Researcher: The binder covers a surface of helices and neighbouring loops on a DNA-binding response regulator from Azospirillum, possibly just one domain of that protein.

The target sequence is: MLIDDRSLFGESLAAAINAFAPDVAVSHQRSAAALADLPAVLRGADVVLVSIGRADPAKGGIGQLLGALAGGGSHPPVAILADRPGAAVADTAARLGLRGVLSGRMPLAEVIAALRLIHSGGTVSPDPGRNPG

The starting design, an 81-residue minibinder, is: SKELEKLLKKLYEVLEKIEDKNIKKFAKEAFDEIVNGEFDEEKFEEKYEKEKKYMPPLSKTAVLFILLVYDIVMVYNELNQ

In silico complex, binder last:
């Protein structure tokens, strides 16, 4: 499940993932729709990716959604996709026990590899030394 | 910047490959706004919502175009902070 309040971007990213990795079935919803029926999201998803663009992960509908996804008992792994993840995203991920923080600058293949790792029980963090300099 | 120039060149190449006339017009207008420095991400999203009823579902080429637009927005924001 991909959640992004930017519908054009969210639909486009979901379509790209589905085309590039047909075994990774992605559907898109806005945060308000996901909050309106959270049990369906949690029941229907193996991984939840919350794409926030430049938004503050602690505020607004995105903050409410992340808290609700992480606040229950059993739930699928949750990750954030942010344009440029910084301290606020890292702090939110740590506080909520999120299984991934992904950068919007990552190539699509790396996003897909990260989702597969998270699905298998791994954790993905941004790595400042990951890009060889 | 060289990264922005590469992305803009690729964006134009992808634009030319879009086959649907209405999707291509929508994409061309976005491309022109980006080149002229007039692009607004929020208005781009709103314009799509108003115009999508006149379009078929986005092709793979059109999806690539949209993702490149957002890559360019991200690069631009990094440079201008």
């Amino acid at each position: 499940m991909l959640i992004d309040d930017r519908s054009l971007f969210g639909e486009s990213l979901a379509a790209a993932i589905n085309a590039f990795a047909p075994d990774v079935a992605v559907s898109h919803q806005r945060s308000a729709a996901a909050l309106a029926d959270l049990p369906a999201v949690l029941r229907g998803a193996d991984v939840v990716l919350v794409s926030i663009g430049r938004a503050d992960p602690a505020k607004g509908g995105i903050g409410q959604l992340l808290g609700a996804l992480a606040g229950g008992g059993s739930h699928p792994p949750v990750a954030i996709l942010a344009d440029r993840p910084g301290a606020a995203v890292a702090d939110t991920a740590a506080r909520l026990g999120l299984r991934g923080v992904l950068s919007g600058r990552m190539p699509l293949a790396e996003v897909i590899a990260a989702l597969r790792l998270i699905h298998s029980g791994g954790t993905v963090s941004p790595d400042p030394g990951r890009n060889p300099g | 910047s060289k990264e922005l120039e590469k992305l803009l060149k690729k964006l134009y190449e992808v634009l030319e490959k879009i086959e649907d006339k209405n999707i291509k017009k929508f994409a061309k207008e976005a491309f022109d706004e980006i080149v002229n420095g007039e692009f607004d991400e929020e208005k781009f999203e709103e314009k799509y919502e108003k115009e999508k009823k006149y379009m078929p579902p986005l092709s793979k080429t059109a999806v690539l175009f949209i993702l490149l637009v957002y890559d360019i927005v991200m690069v631009y924001n990094e440079l201008n902070q």

What does that surface offer?

Modeller: A largely hydrophobic stretch, including target Leu8, Phe9, Leu13 and Ala16, flanked by Arg6 and Arg105. The binder meets it mainly with helices 3 and 4. Every structure and binding effect here is inferred by computation, not observed.

Researcher: Take the binder mutations Glu41Asp, Glu45Met and Lys60Arg. Glu41 pairs with target Arg6, Glu45 hydrogen-bonds to the target backbone from Ser7 to Phe9, and Lys60 grazes target Ala19.

Modeller: The mutant scores far below the start, with no reliable placement on the target. Methionine cannot replace those hydrogen bonds, and the shorter aspartate may struggle to reach Arg6.

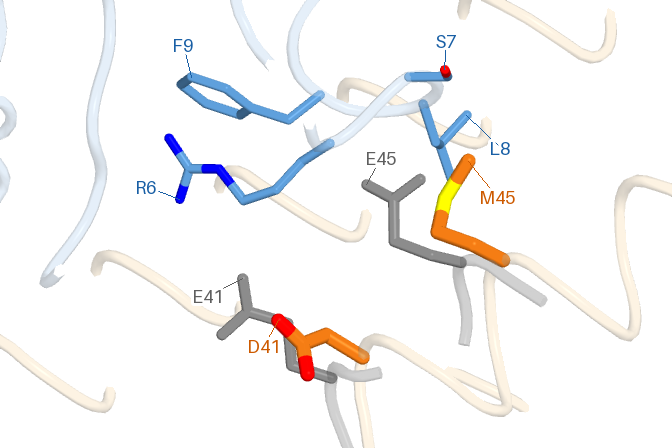
Glu45Met and Glu41Asp overlaid on the earlier pose by target Arg6 to Phe9, with old side chains gray, new ones orange and target residues blue. Only one of the repeated predictions is pictured each time, with dashes for its possible hydrogen bonds; the text counts only contacts that most of the models share.

Researcher: What about Glu3Pro, Glu49Gln, Asp71Thr and Asn77Asp? Glu3 pairs with target Arg105, Glu49 sits near target Glu11, and Asp71 and Asn77 brush target Gly104 and Arg54.

Modeller: Far below the start, and its position is uncertain. Proline may disturb helix 1, though any of the four could contribute.

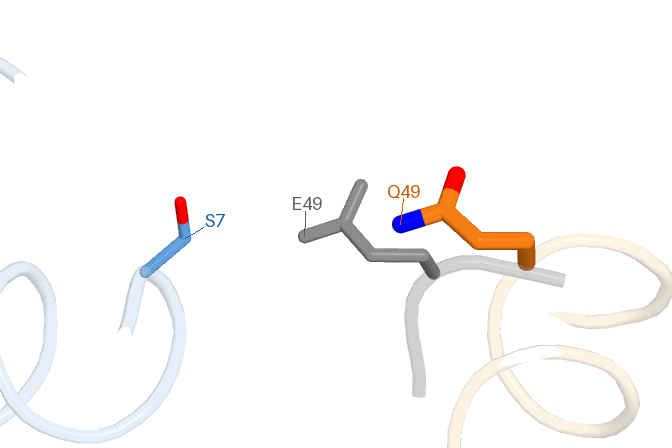
Glu49Gln overlaid on the earlier pose near target Ser7.

Researcher: And Lys50Glu, Lys60Glu, Met74Lys and Val75Pro? Met74 lies against target Asp83, Gly104 and Arg105. Lys60 and Val75 make only glancing contact, and Lys50 nothing steady.

Modeller: This scores far below the start, without a trustworthy pose. Proline probably disrupts helix 4, and Lys74 would bring positive charge toward Arg105.

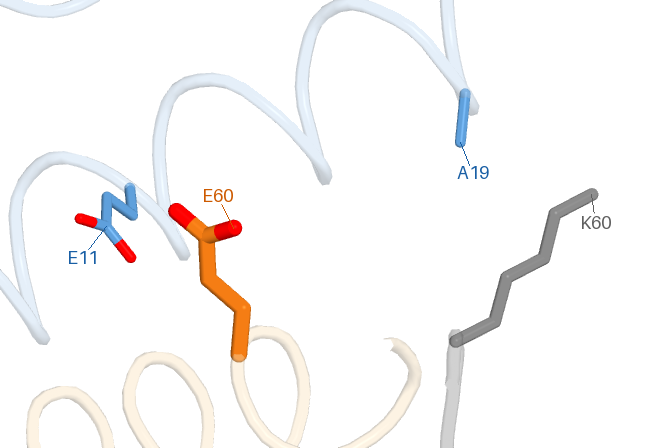
Lys60Glu overlaid on the earlier pose, with target Glu11 and Ala19.

Researcher: Consider Leu58Gln, Leu67Phe, Met74Pro and Gln81Met. Leu67 nestles against target Phe9, Ser12 and Leu13, Met74 meets target Arg105, and the other two are loop residues skimming the target.

Modeller: It falls far below the start and finds no dependable placement. Proline within helix 4 is one suspect, and crowding by Phe67 another.

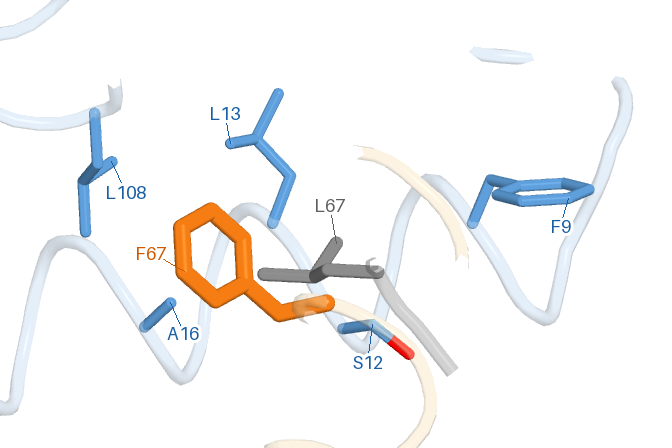
Leu67Phe among target Phe9, Ser12, Leu13, Ala16 and Leu108.

Researcher: How about Asp71Glu and Met74Ile? Asp71 just reaches target Gly104, while Met74 covers target Asp83, Gly104 and Arg105.

Modeller: The pair scores above the start and becomes the current lead. Glu71 forms a salt bridge with Arg105, plausibly because it is one carbon longer. Ile74 keeps methionine's partners, and binder Val75 now rests against Arg105 too.

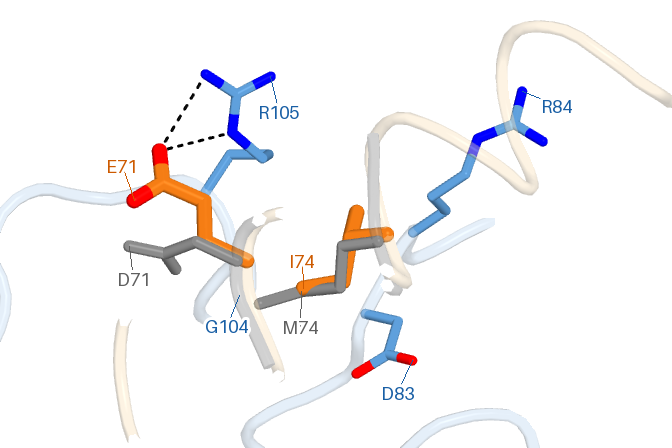
Met74Ile and Asp71Glu beside target Asp83, Arg84, Gly104 and Arg105.

Researcher: Then Lys60Thr, Val63Ser and Asn77Tyr? Lys60 grazes target Ala19, Val63 meets target Ser12 and Ala16, and Asn77 touches target Arg54.

Modeller: It scores about level with the current lead, which stays. Thr60 contacts target Ala19 and Phe20, Ser63 loses Ala16, and Tyr77 keeps Arg54. Gains and losses may cancel.

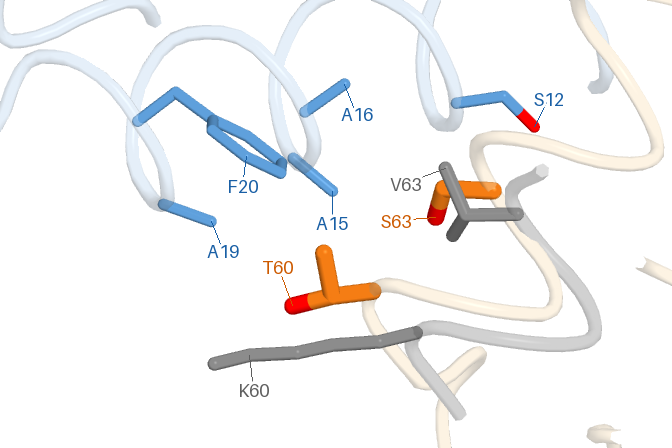
Val63Ser and Lys60Thr along target Ser12, Ala16, Ala19 and Phe20.

Researcher: Try Glu3Leu, Leu58Phe, Leu67Trp and Glu78Ala. Both glutamates pair with target Arg105, and Glu78 also with target Arg84. Leu58 skims target Leu8, and Leu67 sits by target Phe9 and Leu13.

Modeller: The result is far below the current lead, with no clear docking position. Tryptophan may be too bulky there, and two acidic partners for the arginines disappear.

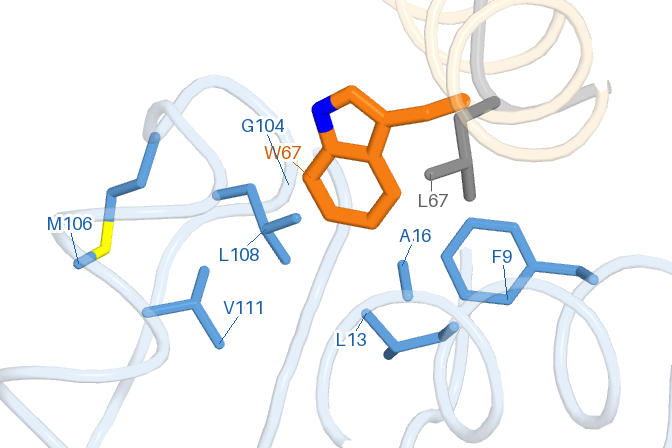
Leu67Trp amid target Phe9, Leu13, Ala16 and Leu108.

Researcher: What of Leu7Lys, Val63Ser and Val73Ala? Only Val63 has steady partners, target Ser12 and Ala16.

Modeller: This mutant scores above the current lead and replaces it. Ser63 keeps both partners, Ala73 has none, and Lys7 sits near target Arg105, a like charge. Those contacts don't explain the gain. Elsewhere, binder Tyr48 and Glu49 gain hydrogen bonds to target Glu11 and Ser7, so the binder may be seated a little differently.

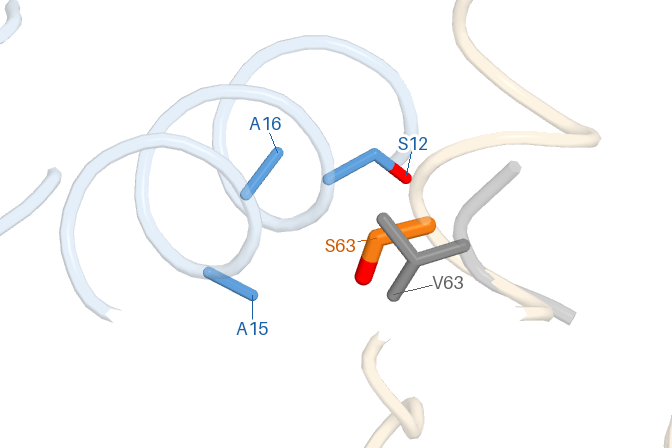
Val63Ser facing target Ser12, Ala15 and Ala16.

Researcher: Now Lys7Leu, Tyr48Trp, Ser63Val and Ile74Asp. Lys7 is near target Arg105, Tyr48 touches target Leu8 and bonds to Glu11, Ser63 meets target Ser12 and Ala16, and Ile74 spans target Asp83, Arg84, Gly104 and Arg105.

Modeller: They score far below the current lead. Asp74 makes salt bridges with target Arg54, Arg84 and Arg105, but lies close to Asp83, and Trp48 loses Glu11. The new charge pairs may not repay the lost packing. The two reversions could also cost something.

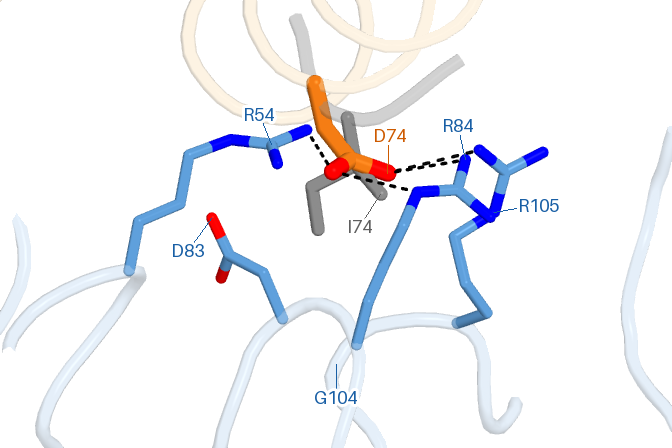
Ile74Asp among target Arg54, Asp83, Arg84 and Arg105.

Researcher: And Lys7Glu with Glu78Thr? Lys7 neighbours target Arg105, while Glu78 pairs with that arginine and leans on target Arg84.

Modeller: Far below the current lead. Neither new residue holds a steady contact, and binder Glu3 and Glu71 also lose Arg105. Threonine is short and uncharged, so the acidic cluster may unravel without Glu78.

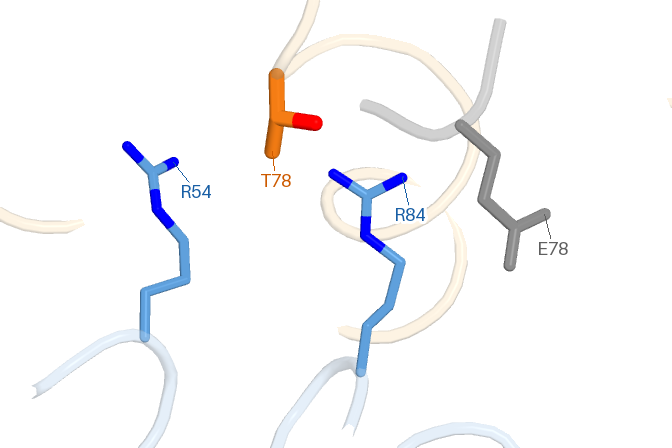
Glu78Thr near target Arg54 and Arg84, with the old binder overlaid on the new pose.

Researcher: What happens with Tyr48Lys, Ser63Gln and Ile66Leu? Tyr48 contacts target Leu8 and Glu11, Ser63 target Ser12 and Ala16, and Ile66 target Leu8 and Ser12.

Modeller: The mutant lands far below the current lead, in a different pose. Lys48 has no steady partner, while Gln63 and Leu66 shift toward target Ala19. Changing two residues that flank Leu8 may loosen the original seating.

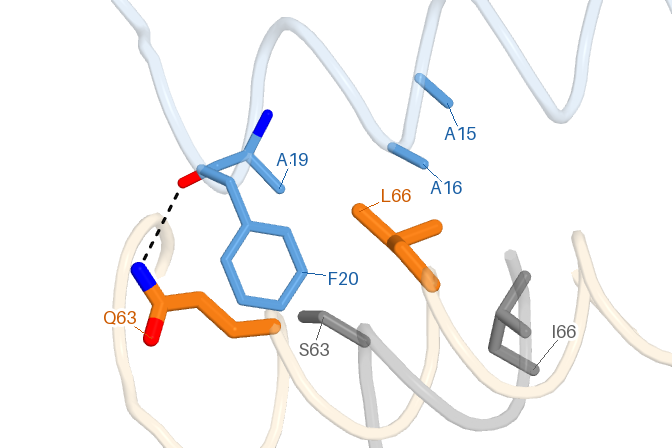
Ser63Gln and Ile66Leu by target Ala15, Ala16, Ala19 and Phe20, with the old binder overlaid on the new pose.

Researcher: Take Glu3Ser, Leu67Ile, Tyr70Gln and Val75Phe. Glu3 and Val75 contact target Arg105, Leu67 meets target Phe9, Ser12 and Leu13, and Tyr70 rests on Phe9.

Modeller: These score far below the current lead. Ile67 keeps only Leu13. Gln70 retains Phe9 and hydrogen-bonds to target Asp83, but Ser3, Phe75 and binder Glu71 all lose Arg105. Thinner packing around Phe9 probably adds to the cost.

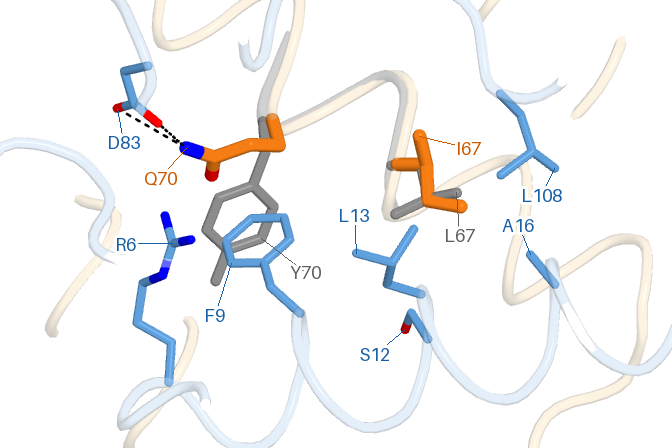
Leu67Ile and Tyr70Gln near target Phe9, Ser12, Leu13 and Asp83.

Researcher: How do Glu3Tyr and Glu45Ser fare? Glu3 pairs with target Arg105, and Glu45 bonds to the target backbone from Ser7 to Phe9.

Modeller: Far below the current lead. Both new residues merely brush the target, and binder Glu71 loses its salt bridge. Serine is probably too short to reach the backbone groups that the carboxylate holds.

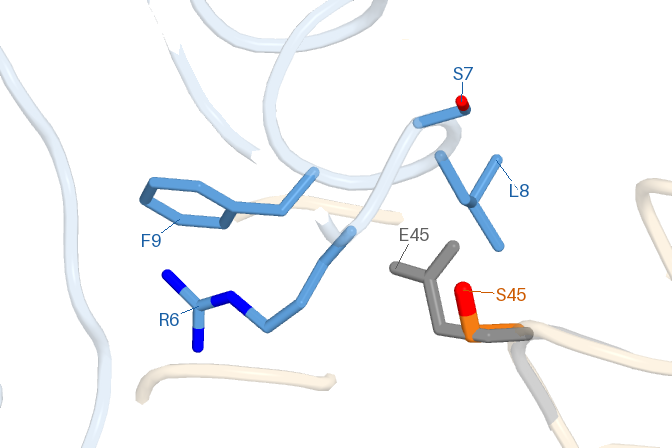
Glu45Ser beside target Arg6, Ser7, Leu8 and Phe9.

Researcher: And Glu3Ile with Lys60Thr? Glu3 has that salt bridge to target Arg105, and Lys60 now lies against target Ala19 and Phe20.

Modeller: The mutant scores above the current lead and takes over. Ile3 has no steady contact, so that salt bridge appears dispensable. Thr60 keeps both partners. A compact, uncharged side chain may suit that nonpolar spot, but the contacts don't settle the cause.

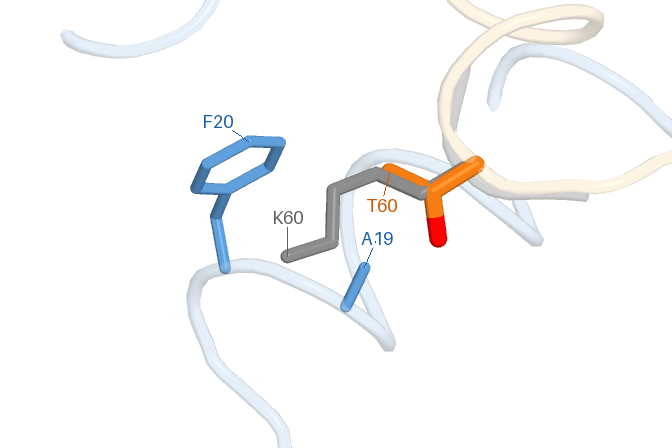
Lys60Thr against target Ala19 and Phe20.

Researcher: What about Ile3Glu and Glu49Asp? Ile3 lacks a steady partner, and Glu49 is near the like charge of target Glu11.

Modeller: It scores below the current lead. Glu3 regains target Arg105, and Asp49 pairs with target Arg30. The contacts don't account for the drop, which shows that extra salt bridges need not strengthen predicted binding.

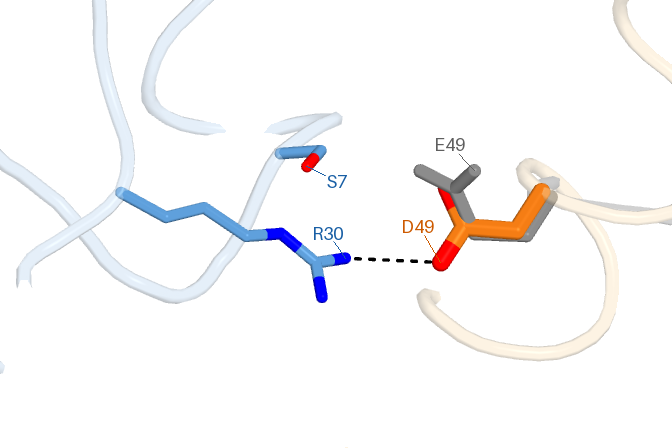
Glu49Asp with target Ser7 and Arg30.

Researcher: Consider Ile3Glu, Phe44Leu, Tyr76Met and Asn77Tyr. Phe44 touches target Leu8, Asn77 grazes target Arg54 and Arg84, and Ile3 and Tyr76 have no steady partners.

Modeller: Together they score above the current lead and are kept. Glu3 pairs with target Arg105, Leu44 retains Leu8, Met76 has no steady contact, and Tyr77 lies against Arg84. An aromatic ring suits arginine's flat charged group, but no single mutation can be credited.

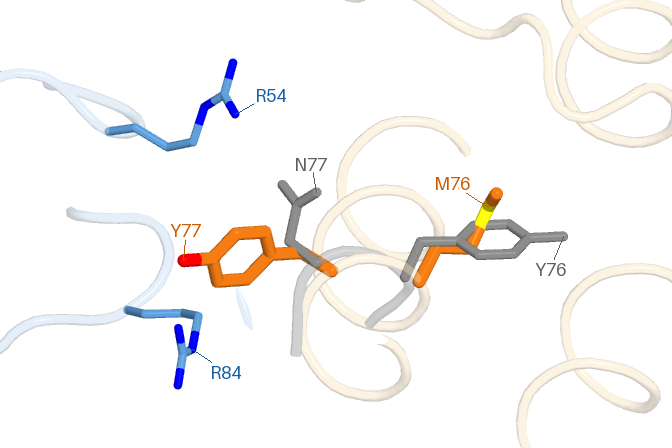
Asn77Tyr and Tyr76Met, with target Arg54 and Arg84.

Researcher: Which design is best overall?

Modeller: That one. It scores far above the start, with a confidently predicted interface, and carries Leu7Lys, Phe44Leu, Lys60Thr, Val63Ser, Asp71Glu, Val73Ala, Met74Ile, Tyr76Met and Asn77Tyr.

Its sequence is: SKELEKKLKKLYEVLEKIEDKNIKKFAKEAFDEIVNGEFDEEKLEEKYEKEKKYMPPLSTTASLFILLVYEIAIVMYELNQ

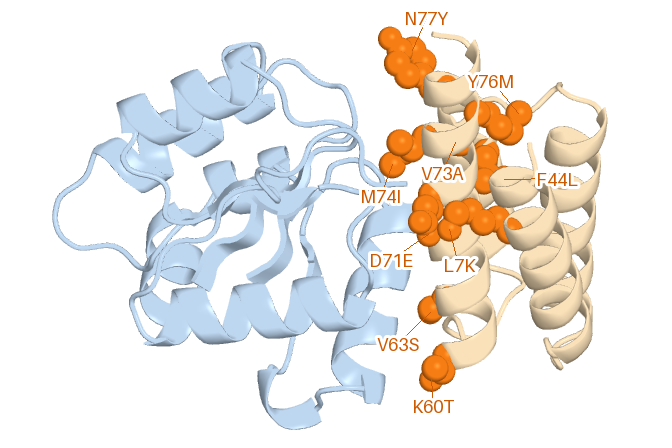
The final complex, with the target pale blue, the binder pale orange and side chains that differ from the start as orange spheres.

Researcher: So what does this target want from a binder?

Modeller: Every mutant combines changes, so individual preferences are inferences. The predictions favor hydrophobic cover for target Leu8, Phe9 and Leu13, supplied by binder Phe26, Leu44, Tyr48, Ile66, Leu67 and Tyr70. They favor Glu45 against the target backbone from Ser7 to Phe9, with Glu41 by target Arg6 and Tyr48 bonding to target Glu11. Small side chains at binder positions 60 and 63 suit the target helix from Ser12 to Phe20.

Around target Arg84 and Arg105, they favor long acidic side chains at binder positions 71 and 78, a hydrophobic one at 74 and perhaps tyrosine at 77. They disfavor helix prolines, a charge at 74, larger or differently branched residues at 67, and giving up Glu45, Tyr48 or Glu78.